Biochemist: The target is 8-oxo-dGTP diphosphatase from Fusobacteriaceae, with this sequence: MKKIIEVVGAILENPNGDIFCAMRPKDKTFPGMWEFPGGKIEEGEEPKRALEREIKEELNIDIRADKLFDEVQKEYEEFVIKLSTYNCTVLDFSEFKLIEHQEFKWMEKESLMTLDWVPTDIPTVEKLVKL

The starting minibinder is: MSLEEIKEELIDVKKNITDLDEFGDDINRLRRELRRLKRRHRNSRRERELIRELEEMIDMLIDDAVK

Structural biologist: Every structure and binding effect here is computed rather than measured.

Biochemist: The first step is K14F. What does it do?

Structural biologist: Lys14, in the binder's first helix, hydrogen-bonds to the backbone of target Asp27. The mutant is predicted to bind worse. It has no reliable modelled position on the target, but phenylalanine cannot donate that hydrogen bond, which may explain the loss.

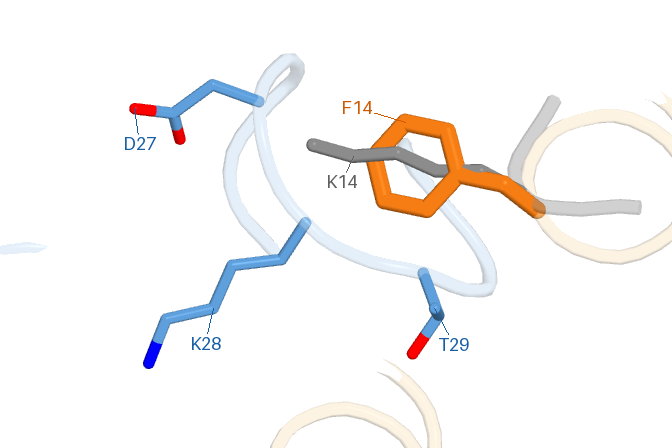
K14F near target Asp27, Lys28 and Thr29, with the old side chain gray, the new one orange and target residues blue. Each close-up shows one of several predicted models, with close polar atoms joined by dashes; the discussion ignores those that don't recur across predictions.

Biochemist: What about I62F?

Structural biologist: Ile62, in the binder's third helix, rests against target Ile5 and Phe79. Predicted affinity decreases. The new contacts are uncertain, though a larger, flat ring may fit this hydrophobic patch less well than a branched chain.

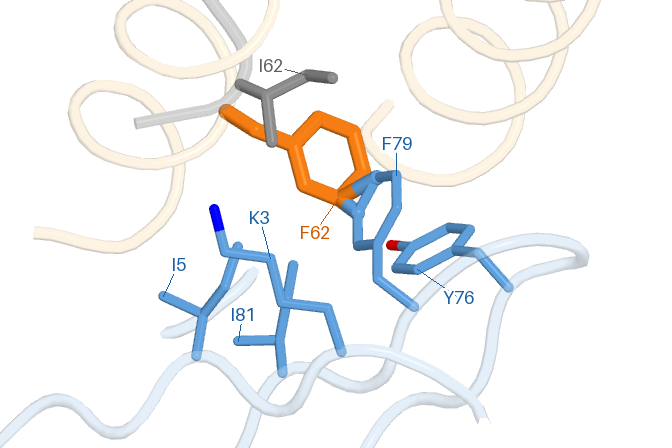
I62F beside target Ile5, Phe79 and Ile81.

Biochemist: And I62V+A65K?

Structural biologist: Along with Ile62, this changes Ala65 in the same helix, which has a backbone hydrogen bond to target Thr29. The pair is expected to hurt, and no trustworthy complex emerges. Valine might leave a gap, or lysine might crowd the interface; their effects can't be separated.

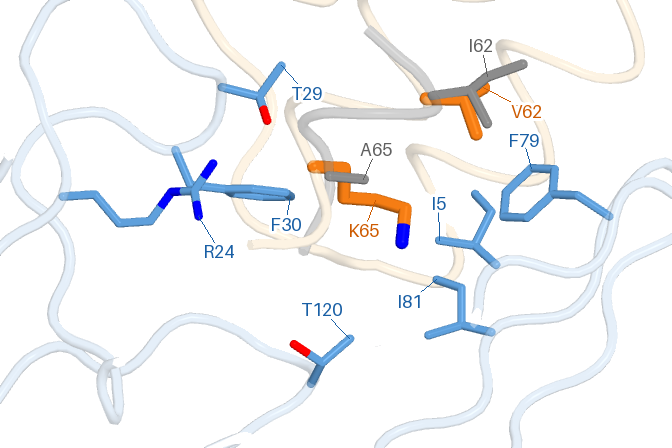
I62V+A65K among target Ile5, Thr29, Phe30 and Phe79.

Biochemist: What happens with R35H?

Structural biologist: Arg35, in the binder's second helix, forms a salt bridge with target Glu78. Histidine is predicted to be tolerated, with some doubt because the mutant's placement is unreliable. That hints that the bridge is dispensable, but the parent sequence, the best design so far, keeps arginine.

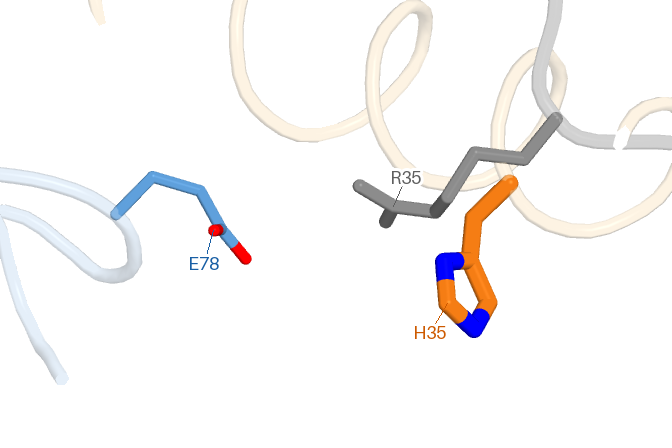
R35H opposite target Glu78.

Biochemist: How does T18M+I62E fare?

Structural biologist: Thr18, in a binder loop, grazes target Phe30, Met33 and Pro119, while Ile62 occupies its hydrophobic patch. This variant is less likely to bind, by the model. Without a dependable structure, I can only suspect that a carboxylate suits target Ile5 and Phe79 poorly; methionine could also contribute.

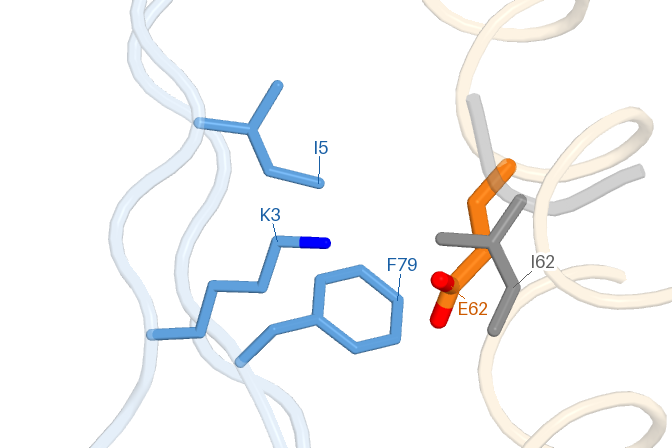
I62E near target Lys3, Ile5 and Phe79.

Biochemist: And T18I+K67R?

Structural biologist: Besides Thr18, this replaces the binder's terminal Lys67. That lysine lies against target Val7, Gly9, Phe36 and Gly38, hydrogen-bonds to the Phe36 backbone and pairs with Asp121. The combination is predicted to be damaging, and its geometry is unresolved. Arginine keeps the charge, so its broader tip may fit badly, unless isoleucine is responsible.

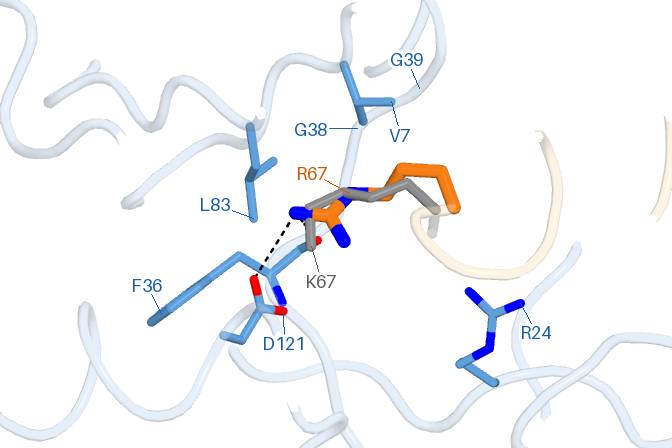
K67R among target Val7, Phe36, Gly38 and Asp121.

Biochemist: What does D63F+K67L do?

Structural biologist: Binder Asp63, in the third helix, pairs with target Lys3 and meets Lys40 through packing and a backbone hydrogen bond; binder Lys67 pairs with target Asp121. Predicted affinity decreases. No clear binding arrangement appears, but neither replacement can form a salt bridge, a plausible cause.

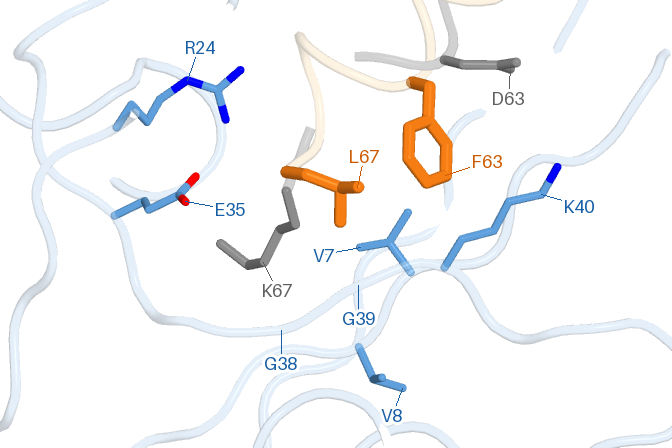
D63F+K67L near target Val7, Gly38 and Lys40.

Biochemist: What about D63E?

Structural biologist: This lengthens the acid facing target Lys3 and Lys40. Predicted affinity is about unchanged, so Asp63 stays. Glutamate makes its salt bridge with target Lys40 instead of Lys3, while contacts elsewhere come and go. Keeping a negative charge near these lysines may be sufficient.

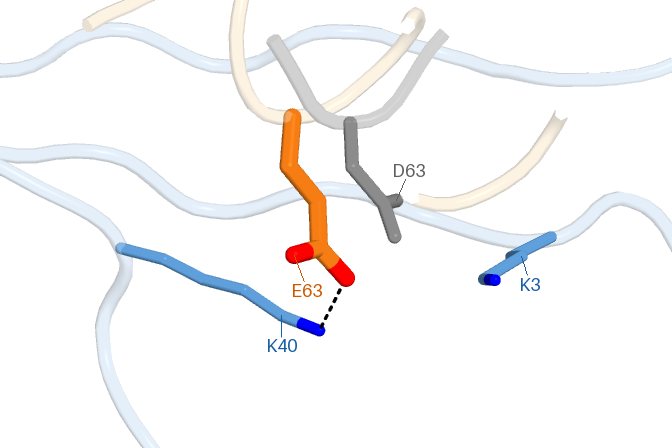
D63E with target Lys3 and Lys40.

Biochemist: And the step R31N+D64L?

Structural biologist: Binder Arg31, in the second helix, leans on target Glu78 and pairs with its charge. Binder Asp64, in the third, touches target Lys28 and Thr29, with backbone hydrogen bonds to Arg24 and Thr29. These mutations are expected to hurt. The structure is uncertain, but either could weaken charge complementarity.

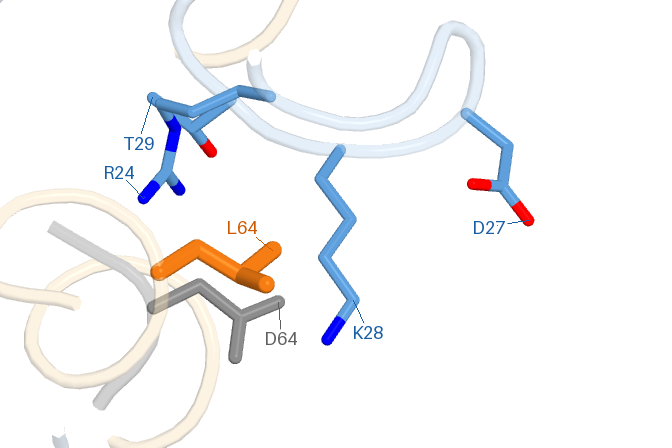
D64L beside target Arg24, Lys28 and Thr29.

Biochemist: How about K14N+K67N?

Structural biologist: These binder lysines reach the backbones of target Asp27 and Phe36, respectively, and the second also bridges to Asp121. The double mutant is predicted to bind worse and can't be placed with confidence. Asparagine, short and neutral, probably cannot reproduce those interactions, though either mutation could dominate.

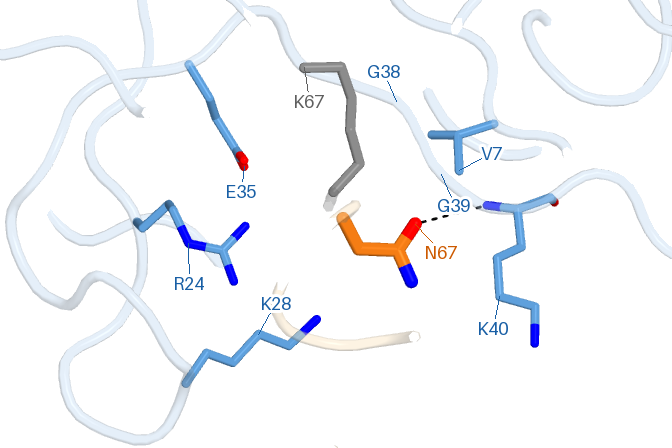
K67N near target Val7, Glu35 and Gly38.

Biochemist: What does L20K change?

Structural biologist: Leu20, in the binder's second helix, nestles among target Phe30, Tyr76, Ile81, Pro119 and Thr120. Lysine here is predicted to be damaging. Its contacts are unknown, but burying a charge in such largely nonpolar surroundings is likely costly. The parent sequence is still the starting one.

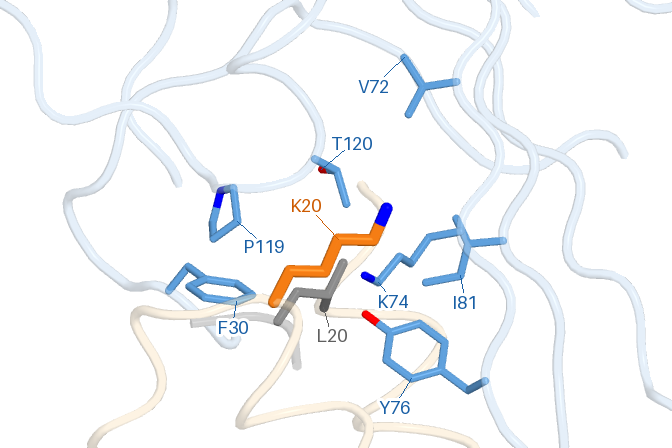
L20K among target Phe30, Tyr76, Ile81 and Pro119.

Biochemist: And N28K+A65S?

Structural biologist: Binder Asn28, in the second helix, hydrogen-bonds to target Glu77 and touches both it and Glu78; binder Ala65 has its backbone bond to target Thr29. Predicted affinity increases greatly, and this becomes the parent sequence.

The binder's new Lys28 forms a salt bridge with target Glu77, while its Arg32 loses one. Ser65 exchanges the backbone bond for contact with target Phe30. Elsewhere, binder Leu20, Phe23 and Ile27 gain contacts, and Leu61 and Asp64 lose interactions with target Thr29. Better charge pairing and resettled packing may both contribute, so neither mutation earns sole credit.

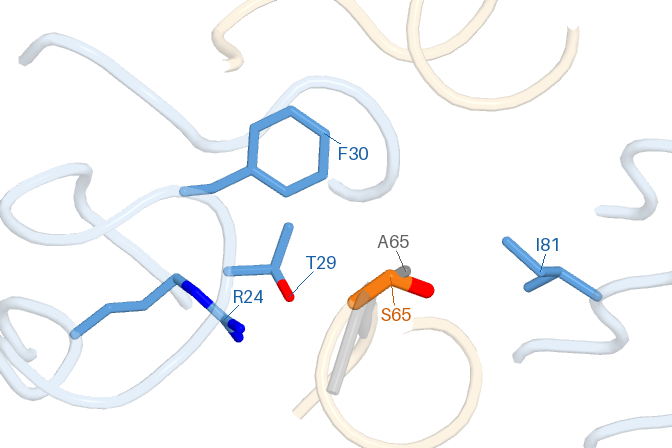
A65S near target Arg24, Thr29 and Phe30.

Biochemist: What happens with G24A?

Structural biologist: Gly24, in the binder's second helix, only brushes target Tyr76 and Phe79. The alanine version is predicted to bind better and is carried forward. Its methyl group meets both rings, probably filling a small gap, and alanine also favors a helix more than glycine does.

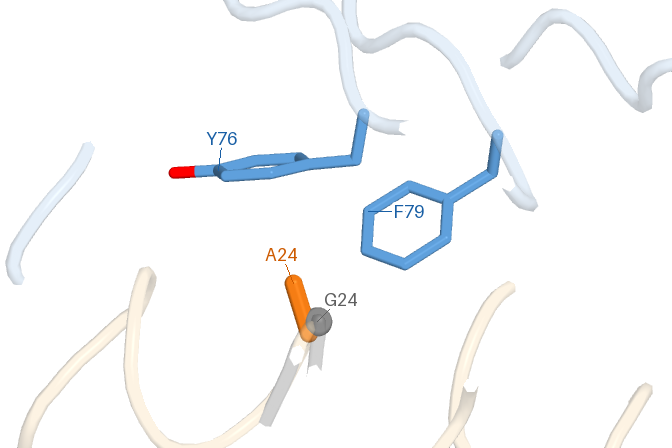
G24A beside target Tyr76 and Phe79.

Biochemist: What about K28G?

Structural biologist: Binder Lys28 lies along target Glu77 and pairs with it. With glycine, the design is less likely to bind, by the model. Gly28 scarcely reaches target Glu78, and although binder Arg32 regains its bridge to Glu77, that apparently doesn't compensate. Both the lost charge and a more flexible helix could matter.

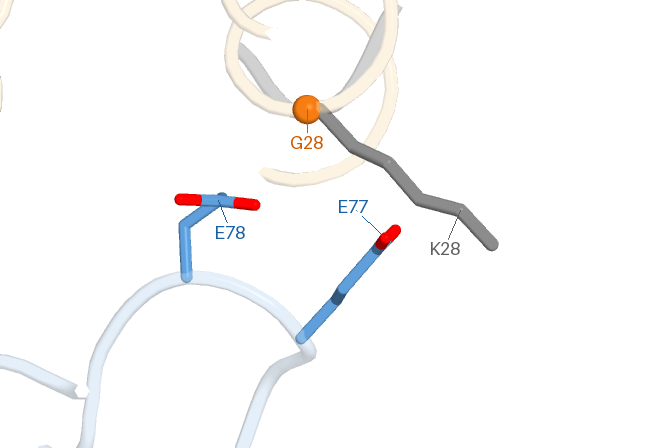
K28G opposite target Glu77 and Glu78.

Biochemist: And D59Q+K67Y?

Structural biologist: Asp59, in the binder's third helix, touches target Lys3, and binder Lys67 still engages target Phe36 and Asp121. This step is predicted to be severely damaging. Glutamine keeps only a glancing contact with Lys3. Tyrosine sits against target Val7, Glu35 and Leu83 and hydrogen-bonds to Asp121, but lacks the salt bridge and the Phe36 bond. Lost charge attraction at either position could be responsible.

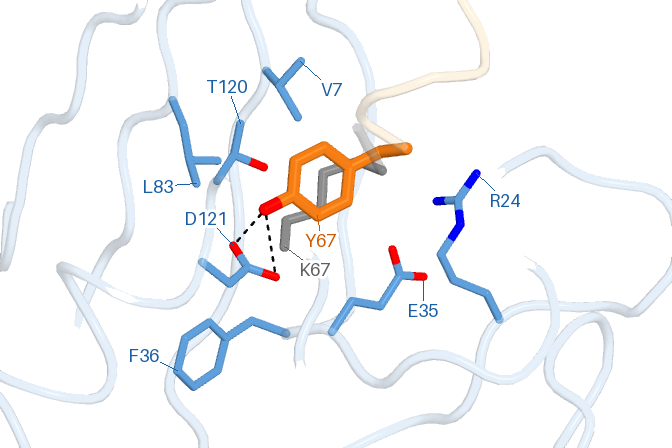
K67Y among target Val7, Glu35, Leu83 and Asp121.

Biochemist: How does D21A+A24G fare?

Structural biologist: In the binder's second helix, Asp21 hydrogen-bonds to target Tyr76, and Ala24 fits against target Tyr76 and Phe79. Predicted affinity decreases sharply. Both replacements hardly reach the target, and binder Leu20 loses touch with target Lys74 and Ile81. Undoing G24A probably explains part of the drop, and the missing hydrogen bond may add to it.

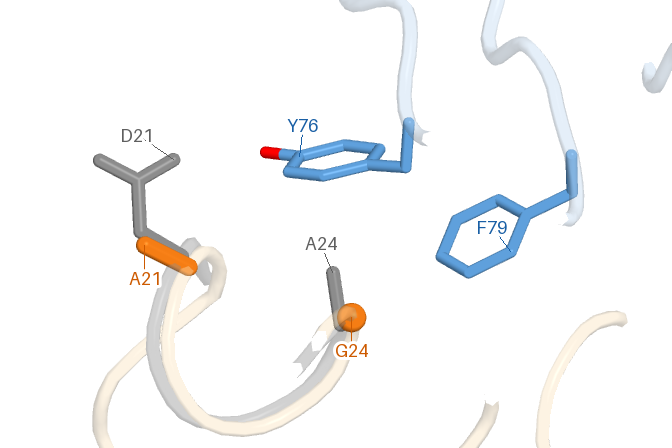
D21A+A24G beside target Tyr76 and Phe79.

Biochemist: What does I17V+T18M do?

Structural biologist: In the binder's loop, Ile17 skims target Phe30 and Thr18 contacts target Met33. The pair is predicted to be tolerated, without a gain, so the parent sequence stands. Valine still skims Phe30, while methionine spreads across target Phe30, Pro31 and Met33. The contacts don't explain why that broader coverage brings no benefit.

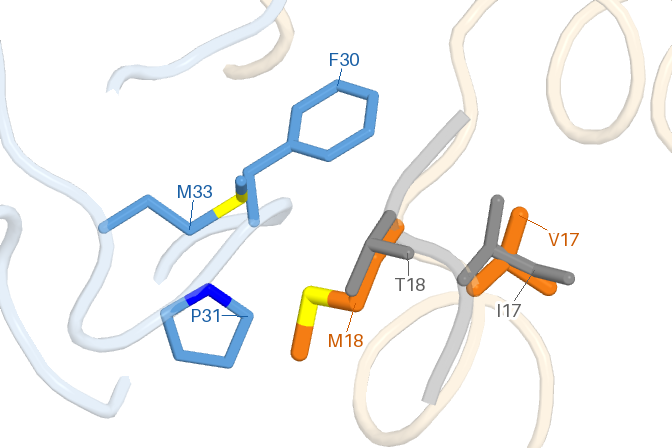
I17V+T18M near target Phe30, Pro31 and Met33.

Biochemist: What about D26H+R31K?

Structural biologist: Both sit in the binder's second helix, where Asp26 has no lasting target contact and Arg31 pairs with target Glu78. Together they are predicted to be advantageous, and both enter the parent sequence. Lys31 keeps the salt bridge and adds packing against Glu78, while His26 also finds no steady partner. Lysine may fit better, or removing an acid may suit this acidic stretch of the target; neither effect is isolated.

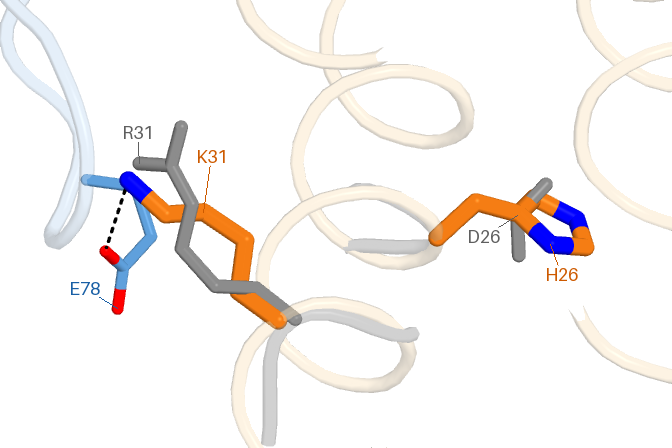
D26H+R31K with target Glu78.

Biochemist: And D19P+D64E?

Structural biologist: Asp19, in the binder's loop, lightly touches target Phe30 and Pro119. Binder Asp64 contacts target Lys28 and has a backbone hydrogen bond to Arg24. The variant is predicted to bind far worse. Proline makes no persistent contact, and glutamate adds interactions with target Thr29, but binder Leu20 loses target Phe30 and Lys74. Proline may distort the backbone next to that leucine, although glutamate could share the blame.

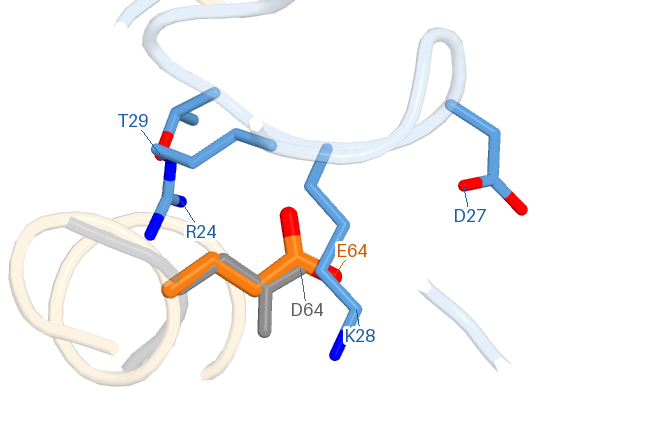
D64E near target Arg24, Lys28 and Thr29.

Biochemist: Which design is best overall?

Structural biologist: The one carrying G24A+D26H+N28K+R31K+A65S. It is predicted to bind far better than the start, with a confidently modelled interface: MSLEEIKEELIDVKKNITDLDEFADHIKRLKRELRRLKRRHRNSRRERELIRELEEMIDMLIDDSVK

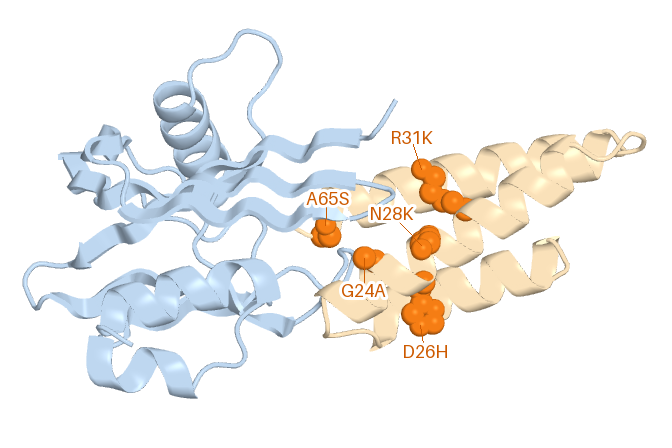
The final complex, with the target pale blue, the binder pale orange and side chains that differ from the start as orange spheres.

Biochemist: So what does this target want from a binder?

Structural biologist: The predictions favor closely fitted nonpolar side chains flanked by complementary charges. On the binder, that means leucine at 20 among target Phe30, Tyr76 and Ile81, alanine at 24 against target Tyr76 and Phe79, and isoleucine at 62 against target Ile5 and Phe79. Binder Asp21 adds a hydrogen bond to that tyrosine.

Lysines at binder positions 28 and 31 suit target Glu77 and Glu78, while either acid at 63 serves near target Lys3 and Lys40. Binder Lys67, reaching target Asp121 and the Phe36 backbone, looks worth keeping: every variant replacing it is predicted to bind worse, though each carries a second mutation.

The predictions disfavor lysine at binder position 20, phenylalanine at 14 or 62, and glycine at 24 or 28. Paired mutations also suggest caution with proline at 19 and with replacing Asp64, whereas positions 17, 18 and, less certainly, 35 appear to allow some variation.